# A nanobody against aryl-sulfate sulfotransferase, mutant by mutant

The starting design was a 120-residue nanobody that laid its three binding loops, CDR1, CDR2 and CDR3, across the helices and adjoining loops of its target. That target was an aryl-sulfate sulfotransferase from Alphaproteobacteria, or possibly one domain of it.

Target sequence: MKSPVVKRSIVIAGHKTSVSLEDAFWKALKEIAAARHVTLSDLVSTIDSERRHGNLSSAIRLFVLEHYRTGGAPASSSSGPEATERSPQSALRAS

Starting design: QVQLQESGGGLVQPGGSLRLSCAASGFTFSKSQMNWVRQAPEKGLEWVSAIIAGSGGTYYKDSVKGRFTVSRDNAKNTLYLQMNSLKPEDAAQYYCAKINVFYPGYIEYRGQGTQVTVSS

Backbone model:
Amino acid sequence: MKSPVVKRSIVIAGHKTSVSLEDAFWKALKEIAAARHVTLSDLVSTIDSERRHGNLSSAIRLFVLEHYRTGGAPASSSSGPEATERSPQSALRAS
Amino acid sequence: QVQLQESGGGLVQPGGSLRLSCAASGFTFSKSQMNWVRQAPEKGLEWVSAIIAGSGGTYYKDSVKGRFTVSRDNAKNTLYLQMNSLKPEDAAQYYCAKINVFYPGYIEYRGQGTQVTVSS
């Protein structure tokens, strides 16, 4: 089943911006924001600020893909500098 | 080369205040979410606060909410933590940290930390 791309407005840093996403990506983005206990607006603002190129919609798709591909962990998760405790991300885990 | 250097720690009485600073270089500070984390003796690393790039949204661990205020000055590449109403349980080595947006359980960089001691 194909999922059409839908244009949606979102407020980032006090201004409206539009993103064009398939519903599955939009729903996934909302789920990630809820799991991290951040607003959707703040999560999108972070993705937007840290992207180098491309449009925001593409950056969001890649973010969602990477999140689920790795379960939210880096590719070399065994060598993270301070990965010994689950609480460093309480608001971001709450994220 | 990424560098993060914390300062402003010290000894204070319960109820006192301190302001921590973190000087950043070697990355685009203004586009990065920044965090404060802390480690008490014989304890694991504990997340304290975050400030979002762009929106400037701030987030706090529940036990410090209302007492601590995170802020940033992008022109100075500096992160701050204002700590008021300090309690003995706040005593720790405090680190400024850049956490990866894709892997939020992973600290990309942190400094050497600054010691906060709270004693009666």
């Amino acid at each position: 089943m194909k999922s059409p791309v839908v244009k949606r407005s979102i407020v980032i840093a006090g201004h409206k911006t539009s993103v064009s996403l398939e519903d599955a990506f939009w729903k996934a983005l909302k789920e990630i924001a809820a799991a991290r206990h951040v607003t959707l607006s703040d999560l999108v603002s972070t993705i937007d600020s840290e992207r180098r190129h491309g449009n925001l919609s593409s950056a969001i798709r890649l973010f969602v893909l990477e999140h689920y591909r790795t379960g939210g962990a880096p590719a070399s998760s065994s060598s993270g500098p301070e990965a010994t405790e689950r609480s460093p991300q309480s608001a971001l885990r709450a994220s | 080369q990424v560098q993060l250097q914390e300062s402003g720690g010290g000894l204070v009485q319960p109820g006192g205040s301190l302001r921590l600073s973190c000087a950043a270089s070697g990355f685009t500070f203004s586009k990065s979410q920044m965090n404060w984390v802390r480690q008490a003796p014989e304890k694991g690393l504990e997340w304290v606060s975050a400030i979002i790039a762009g929106s400037g949204g701030t987030y706090y661990k529940d036990s410090v909410k209302g007492r601590f205020t995170v802020s940033r000055d992008n022109a100075k590449n500096t992160l701050y933590l204002q700590m008021n109403s300090l309690k003995p349980e706040d005593a720790a080595q405090y680190y400024c940290a850049k956490i990866n947006v894709f892997y939020p359980g992973y600290i990309e960089y942190r400094g050497q930390g600054t010691q906060v001691t709270v004693s009666s």

All structures were computer models, and every effect on binding was predicted from them rather than measured. Numbering runs sequentially along each chain, without an antibody scheme.

CDR1 sat against target Ser49 and Glu50, while CDR2 covered target Val38, Thr39, Asp42 and Ser45. CDR3 reached from target Arg36 and Thr46 across the helix bearing Phe63 and Glu66 to the loop around Pro74. In the binder's framework, Trp47 rested on the target loop around Pro88.

Each mutant was made from the running best, initially the starting design, and compared with it. Mutated residues always belonged to the binder.

## The tip of CDR2

The first mutant put tryptophan in place of Gly54, which had only grazed target Ala13, Ser45 and Ser49. Its predicted interaction lost strength against the running best. The complex could not be modelled reliably, so any new contacts were unknown. The large indole ring may have lacked room, or the turn may have needed the backbone freedom of glycine.

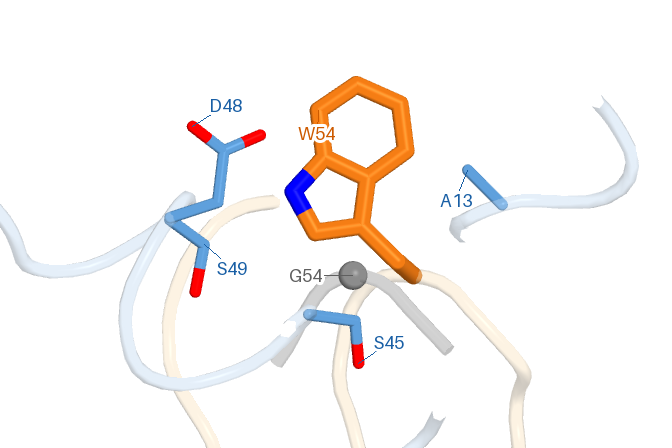
Tryptophan in place of Gly54 near target Ala13, Ser45 and Ser49, with the old residue in gray, the new in orange and the target's in blue. Here and below, any dashes link polar atoms that lie close in one sampled model; some don't hold up in repeat predictions, and the text doesn't count them.

Next came glycine in place of Ala53, whose backbone had hydrogen-bonded to target Ser45. With this mutation, the modelled complex appeared less stable than the running best. No dependable pose emerged. Glycine can make the same backbone bond, so the cost plausibly came from a floppier loop.

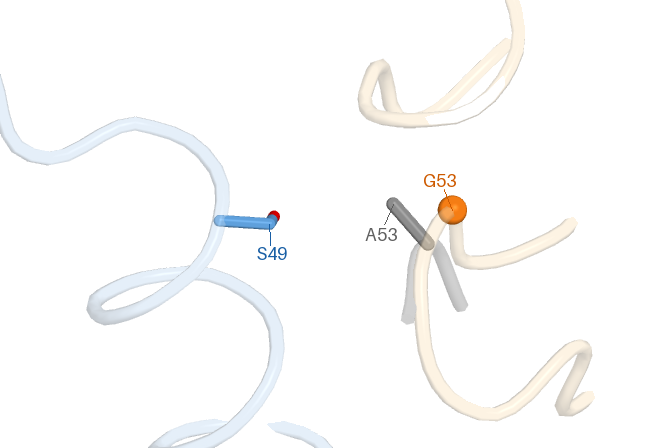
Glycine in place of Ala53, shown with target Ser49.

## CDR3 against the target helices

One mutant combined leucine in place of Phe102 with threonine in place of Pro104. The phenylalanine had packed against target Phe63 and Glu66, and the proline against target Arg36. Introducing the pair decreased predicted affinity. The binder's placement was uncertain, and neither mutation could be blamed alone. Leucine lacks a flat aromatic face and threonine lacks proline's rigidity, so either might have loosened the fit.

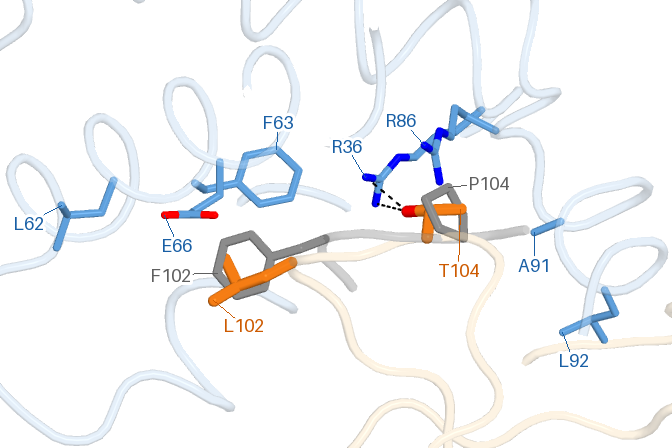
Leucine in place of Phe102 and threonine in place of Pro104, near target Arg36, Phe63 and Glu66.

Another put glutamine in place of Val101 and serine in place of Phe102. The valine had lain against target Thr46 and Glu50 with its backbone bonded to target Arg36, next to the phenylalanine's contact with target Phe63 and Glu66. Together, the mutations lowered predicted affinity sharply. There was no trustworthy structure to inspect, but exchanging neighboring hydrophobic side chains for polar ones probably removed useful packing.

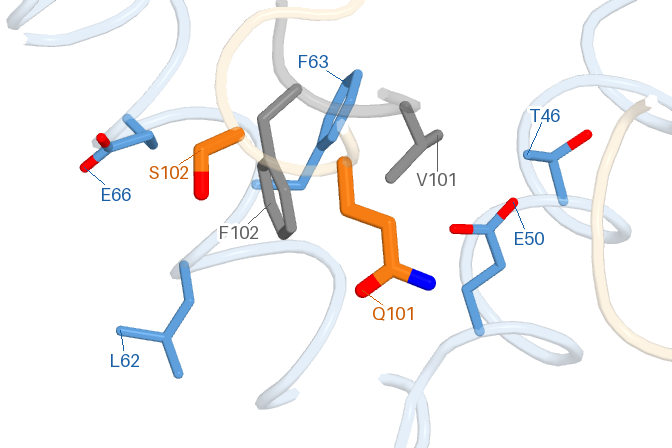
Glutamine in place of Val101 and serine in place of Phe102, overlaid on the earlier pose with target Thr46, Glu50, Phe63 and Glu66.

## The CDR2 strand beside target Asp42

Asparagine was then tried in place of Tyr59. The tyrosine had packed against target Val38 and Asp42 while hydrogen-bonding to that aspartate and to the backbone of target Thr39. The prediction was greatly reduced binding. The mutant had no well-defined pose. Asparagine can form hydrogen bonds, but it was probably too short to reach the same partners.

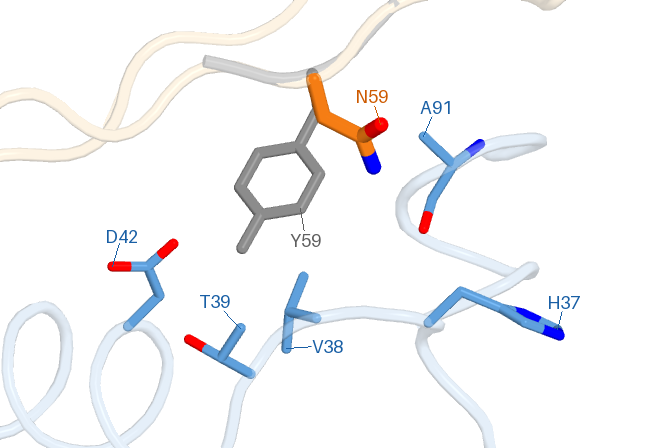
Asparagine in place of Tyr59, overlaid on the earlier pose with target Val38, Thr39 and Asp42.

Isoleucine in place of Tyr59 offered the same target patch a purely hydrophobic side chain. The computed interaction lost much of its strength against the running best. Again the pose was unresolved. Since neither a small polar group nor a branched hydrocarbon sufficed, tyrosine's value likely lay in combining a ring for packing with a far-reaching hydroxyl.

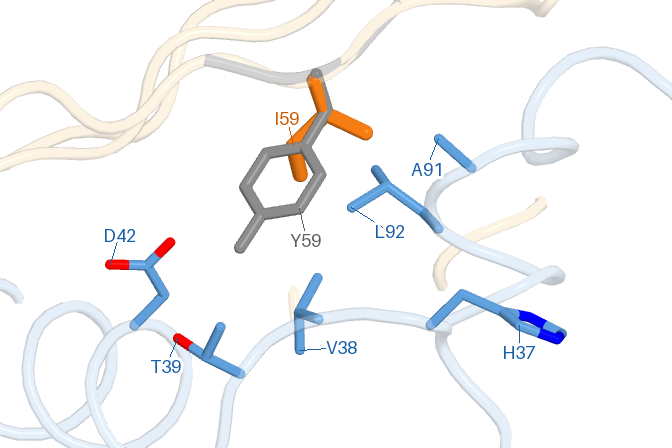
Isoleucine in place of Tyr59, overlaid on the earlier pose with target Val38, Thr39 and Asp42.

## Around target Thr46, Glu50 and Glu66

The next mutation was threonine in place of Gln33, whose backbone had hydrogen-bonded to target Glu50. Carrying it, the modelled complex appeared more stable than the running best, and the mutation was kept. Thr33 retained the backbone bond and added a hydrogen bond to target Thr46. The pose shifted, so that binder Lys98 formed a salt bridge with target Glu50 while binder Val101 lost its packing there. The shorter side chain may have placed a hydroxyl at the right distance while letting the binder resettle.

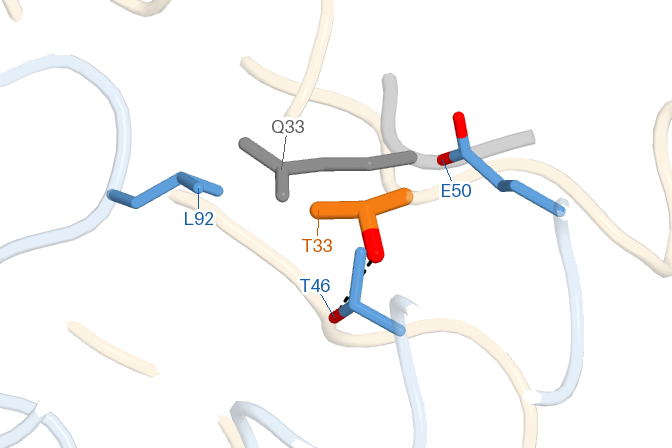
Threonine in place of Gln33, with target Thr46 and Glu50.

Glycine in place of the new Thr33 came together with serine in place of Gly57. The threonine had bonded to target Thr46 and Glu50, whereas Gly57 had just brushed target Asp42. Introducing both decreased predicted affinity. In a shifted pose, Ser57 hydrogen-bonded to target Asp42 and binder Val101 again met target Glu50, but Gly33 kept only a faint contact with that glutamate. The losses at position 33 may have outweighed the gains, although neither mutation was tested alone.

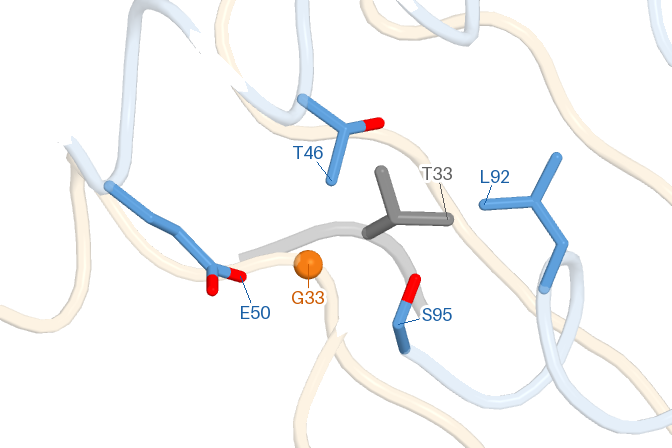
Glycine in place of Thr33, with target Thr46 and Glu50.

Another pair was lysine in place of Ser32 and histidine in place of Tyr103. The serine had scarcely reached target Glu50. The tyrosine had hydrogen-bonded to target Glu66 and packed against it and target Thr70, Ala73 and Pro74. These mutations raised predicted affinity, and both joined Thr33 in the running best.

Lys32 packed against target Glu50, though it also approached the like charge of target Arg52. His103 kept the bond to target Glu66 and the packing on Thr70, while binder Lys31 lost its contact with target Ser49. A lysine near a glutamate may have helped, but these mixed changes did not show which mutation was responsible.

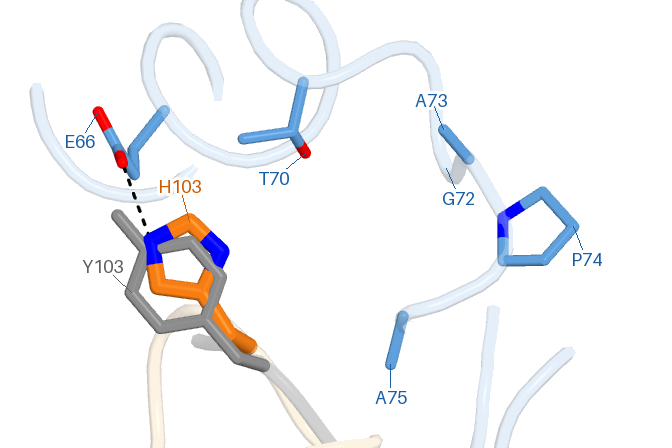
Histidine in place of Tyr103, with target Glu66, Thr70, Ala73 and Pro74.

Lysine was then put in place of Val101, which in the current model touched target Thr46 and Glu50 and bonded through its backbone to target Arg36. The prediction was enhanced binding, and this mutant became the running best. Lys101 preserved those contacts and also reached target Phe63, while a shift in pose cost binder His103 its packing on target Thr70. No salt bridge appeared for the new lysine, so the added packing was a likelier explanation than its charge.

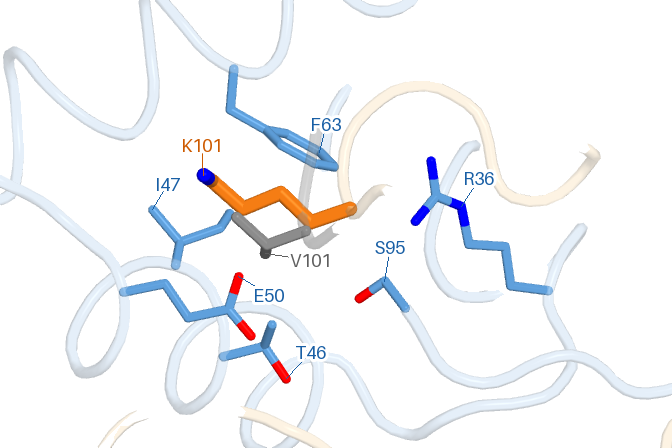
Lysine in place of Val101, with target Arg36, Thr46, Glu50 and Phe63.

## The stems of CDR2 and CDR3

Asparagine in place of Ile52 changed a side chain that had rested against target Asp42. The predicted interaction was far weaker than that of the running best. No reliable pose was found. A polar residue might seem a natural neighbor for aspartate, but isoleucine probably supplied a close-fitting surface that sheltered the nearby hydrogen bonds from water.

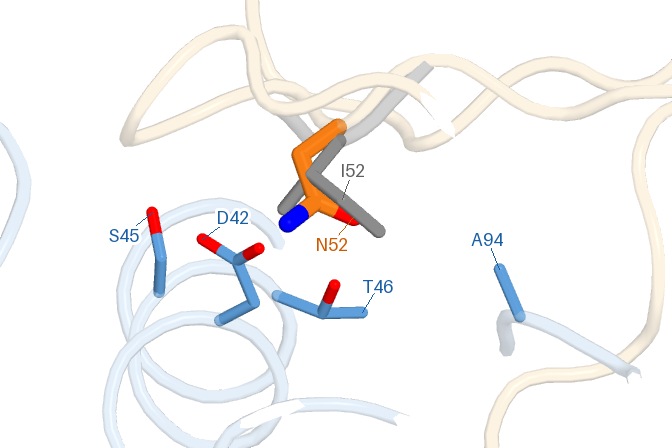
Asparagine in place of Ile52, overlaid on the earlier pose with target Asp42, Ser45 and Thr46.

The following mutant had leucine in place of Ala50 and arginine in place of Lys98. The alanine had made no consistent target contact, and the lysine had formed the salt bridge with target Glu50. With both mutations, the modelled complex appeared much less stable than the running best. Neither new residue held a steady contact, the pose moved, and binder Thr33 lost its backbone bond to target Glu50. Keeping the positive charge had not kept the bridge. Arginine's broader tip may have fitted poorly, or leucine's bulk may have displaced the loops.

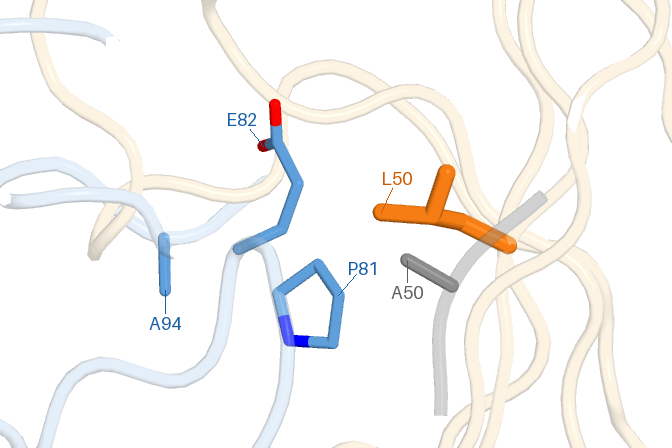
Leucine in place of Ala50, with target Pro81, Glu82 and Ala94.

## Along CDR3

Proline was tried in place of Phe102, which by now made backbone hydrogen bonds to target Arg36 and His67 besides packing against target Phe63 and Glu66. This lowered predicted affinity steeply. The complex could not be placed with confidence. Proline removes both the aromatic ring and the backbone amide hydrogen, and it restricts the loop's shape, so it could have disrupted either kind of contact.

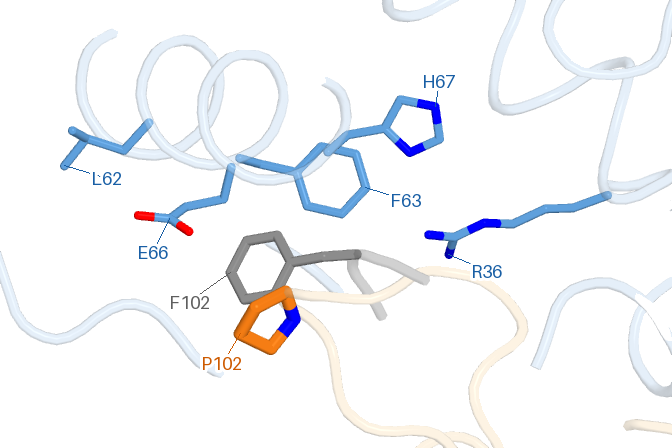
Proline in place of Phe102, with target Arg36, Phe63, Glu66 and His67.

Threonine in place of Ile107 altered a residue whose backbone had hydrogen-bonded to the backbone of target Glu85. The prediction was much poorer binding. No convincing pose resulted, and the old contact did not explain the loss, since threonine has the same backbone. Isoleucine may have helped to hold CDR3 in shape.

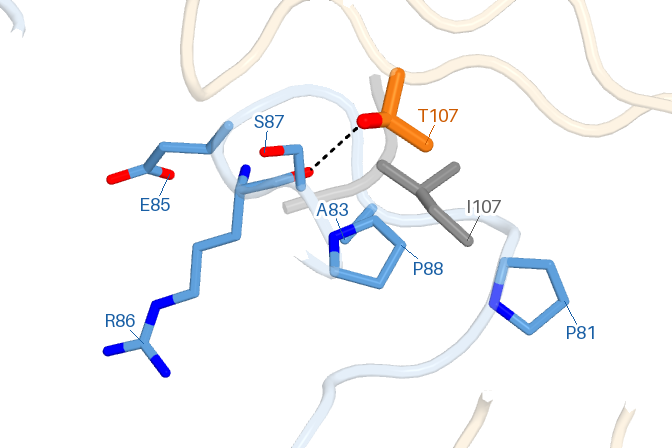
Threonine in place of Ile107, with target Glu85, Arg86 and Ser87.

Asparagine then went in place of Lys101, which had packed against target Thr46, Glu50 and Phe63 and bonded through its backbone to target Arg36. The computed interaction kept about the strength of the running best, and lysine stayed. In a shifted pose, Asn101 retained those contacts except the one with target Glu50, and added a side-chain hydrogen bond to target Arg36. Positive charge therefore seemed dispensable here. Both residues touched target Phe63, which valine had not.

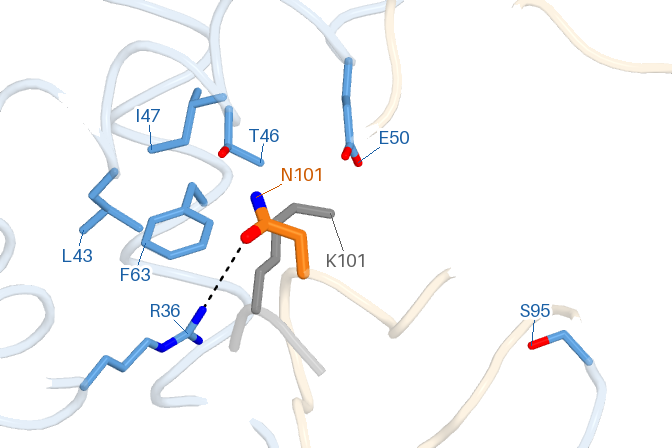
Asparagine in place of Lys101, with target Arg36, Thr46, Glu50 and Phe63.

Alanine in place of Gly57 was paired with phenylalanine in place of Ile107. The glycine had lightly touched target Asp42, and the isoleucine had made the backbone bond with target Glu85. Introducing them greatly decreased predicted affinity. Ala57 still only skimmed the aspartate, but the pose shifted and Phe107 had no lasting target contact. Given the earlier threonine result, position 107 was the likelier cause, though the alanine could not be excluded.

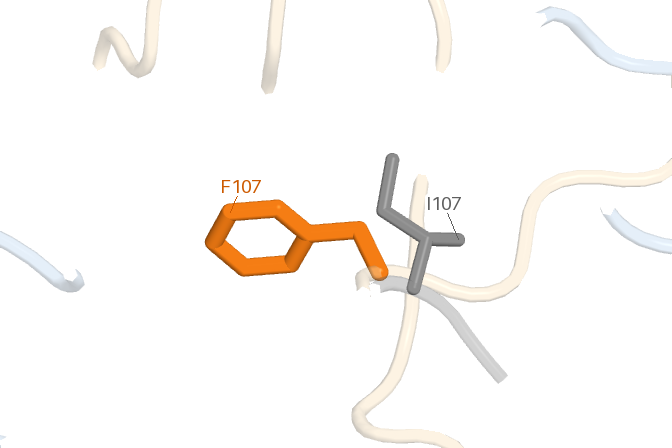
Phenylalanine in place of Ile107, with the old binder overlaid on the new pose and no target residue near enough to draw.

## The whole interface

The best design overall carried lysine in place of Ser32, threonine in place of Gln33, lysine in place of Val101 and histidine in place of Tyr103. Its predicted binding was far better than the starting design's, and its interface was modelled with confidence.

Final design: QVQLQESGGGLVQPGGSLRLSCAASGFTFSKKTMNWVRQAPEKGLEWVSAIIAGSGGTYYKDSVKGRFTVSRDNAKNTLYLQMNSLKPEDAAQYYCAKINKFHPGYIEYRGQGTQVTVSS

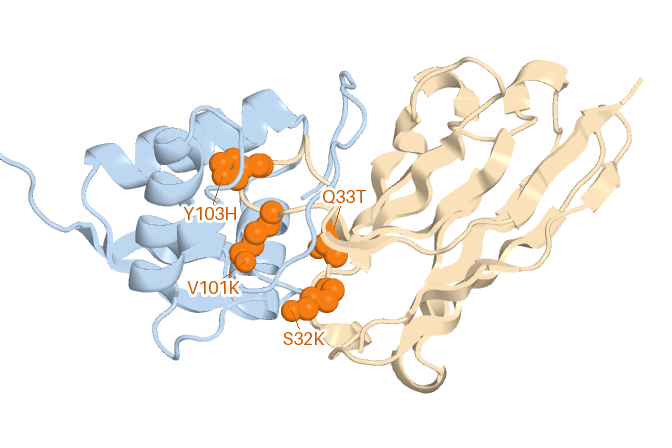
The final complex, with the target in pale blue, the binder in pale orange and the side chains that differ from the start as orange spheres.

Around target Asp42 and Ser45, the predictions favored CDR2 as it began: hydrophobic Ile52, a compact turn at Ala53 and Gly54, and the ring and hydroxyl of Tyr59. Binder Ser55 also hydrogen-bonded there but was never varied. Around target Thr46 and Glu50, they favored a short hydroxyl side chain at binder position 33, with Lys98 supplying a salt bridge. Binder Lys32 and His103 were supported only as a pair, and in the final model the histidine hydrogen-bonded to target Glu66, Thr70 and the backbone of Ala73.

In CDR3, the predictions favored lysine or asparagine at position 101 and an aromatic Phe102, both positions meeting target Phe63. They also favored keeping Ile107, in a stretch where binder Gly105 and Ile107 paired backbone to backbone with target Ser87 and Glu85.

The mutations to avoid, by these predictions, were those that added bulk at binder position 54, loosened position 53, removed the aromatic ring at 59 or 102, or made 52 or 107 polar.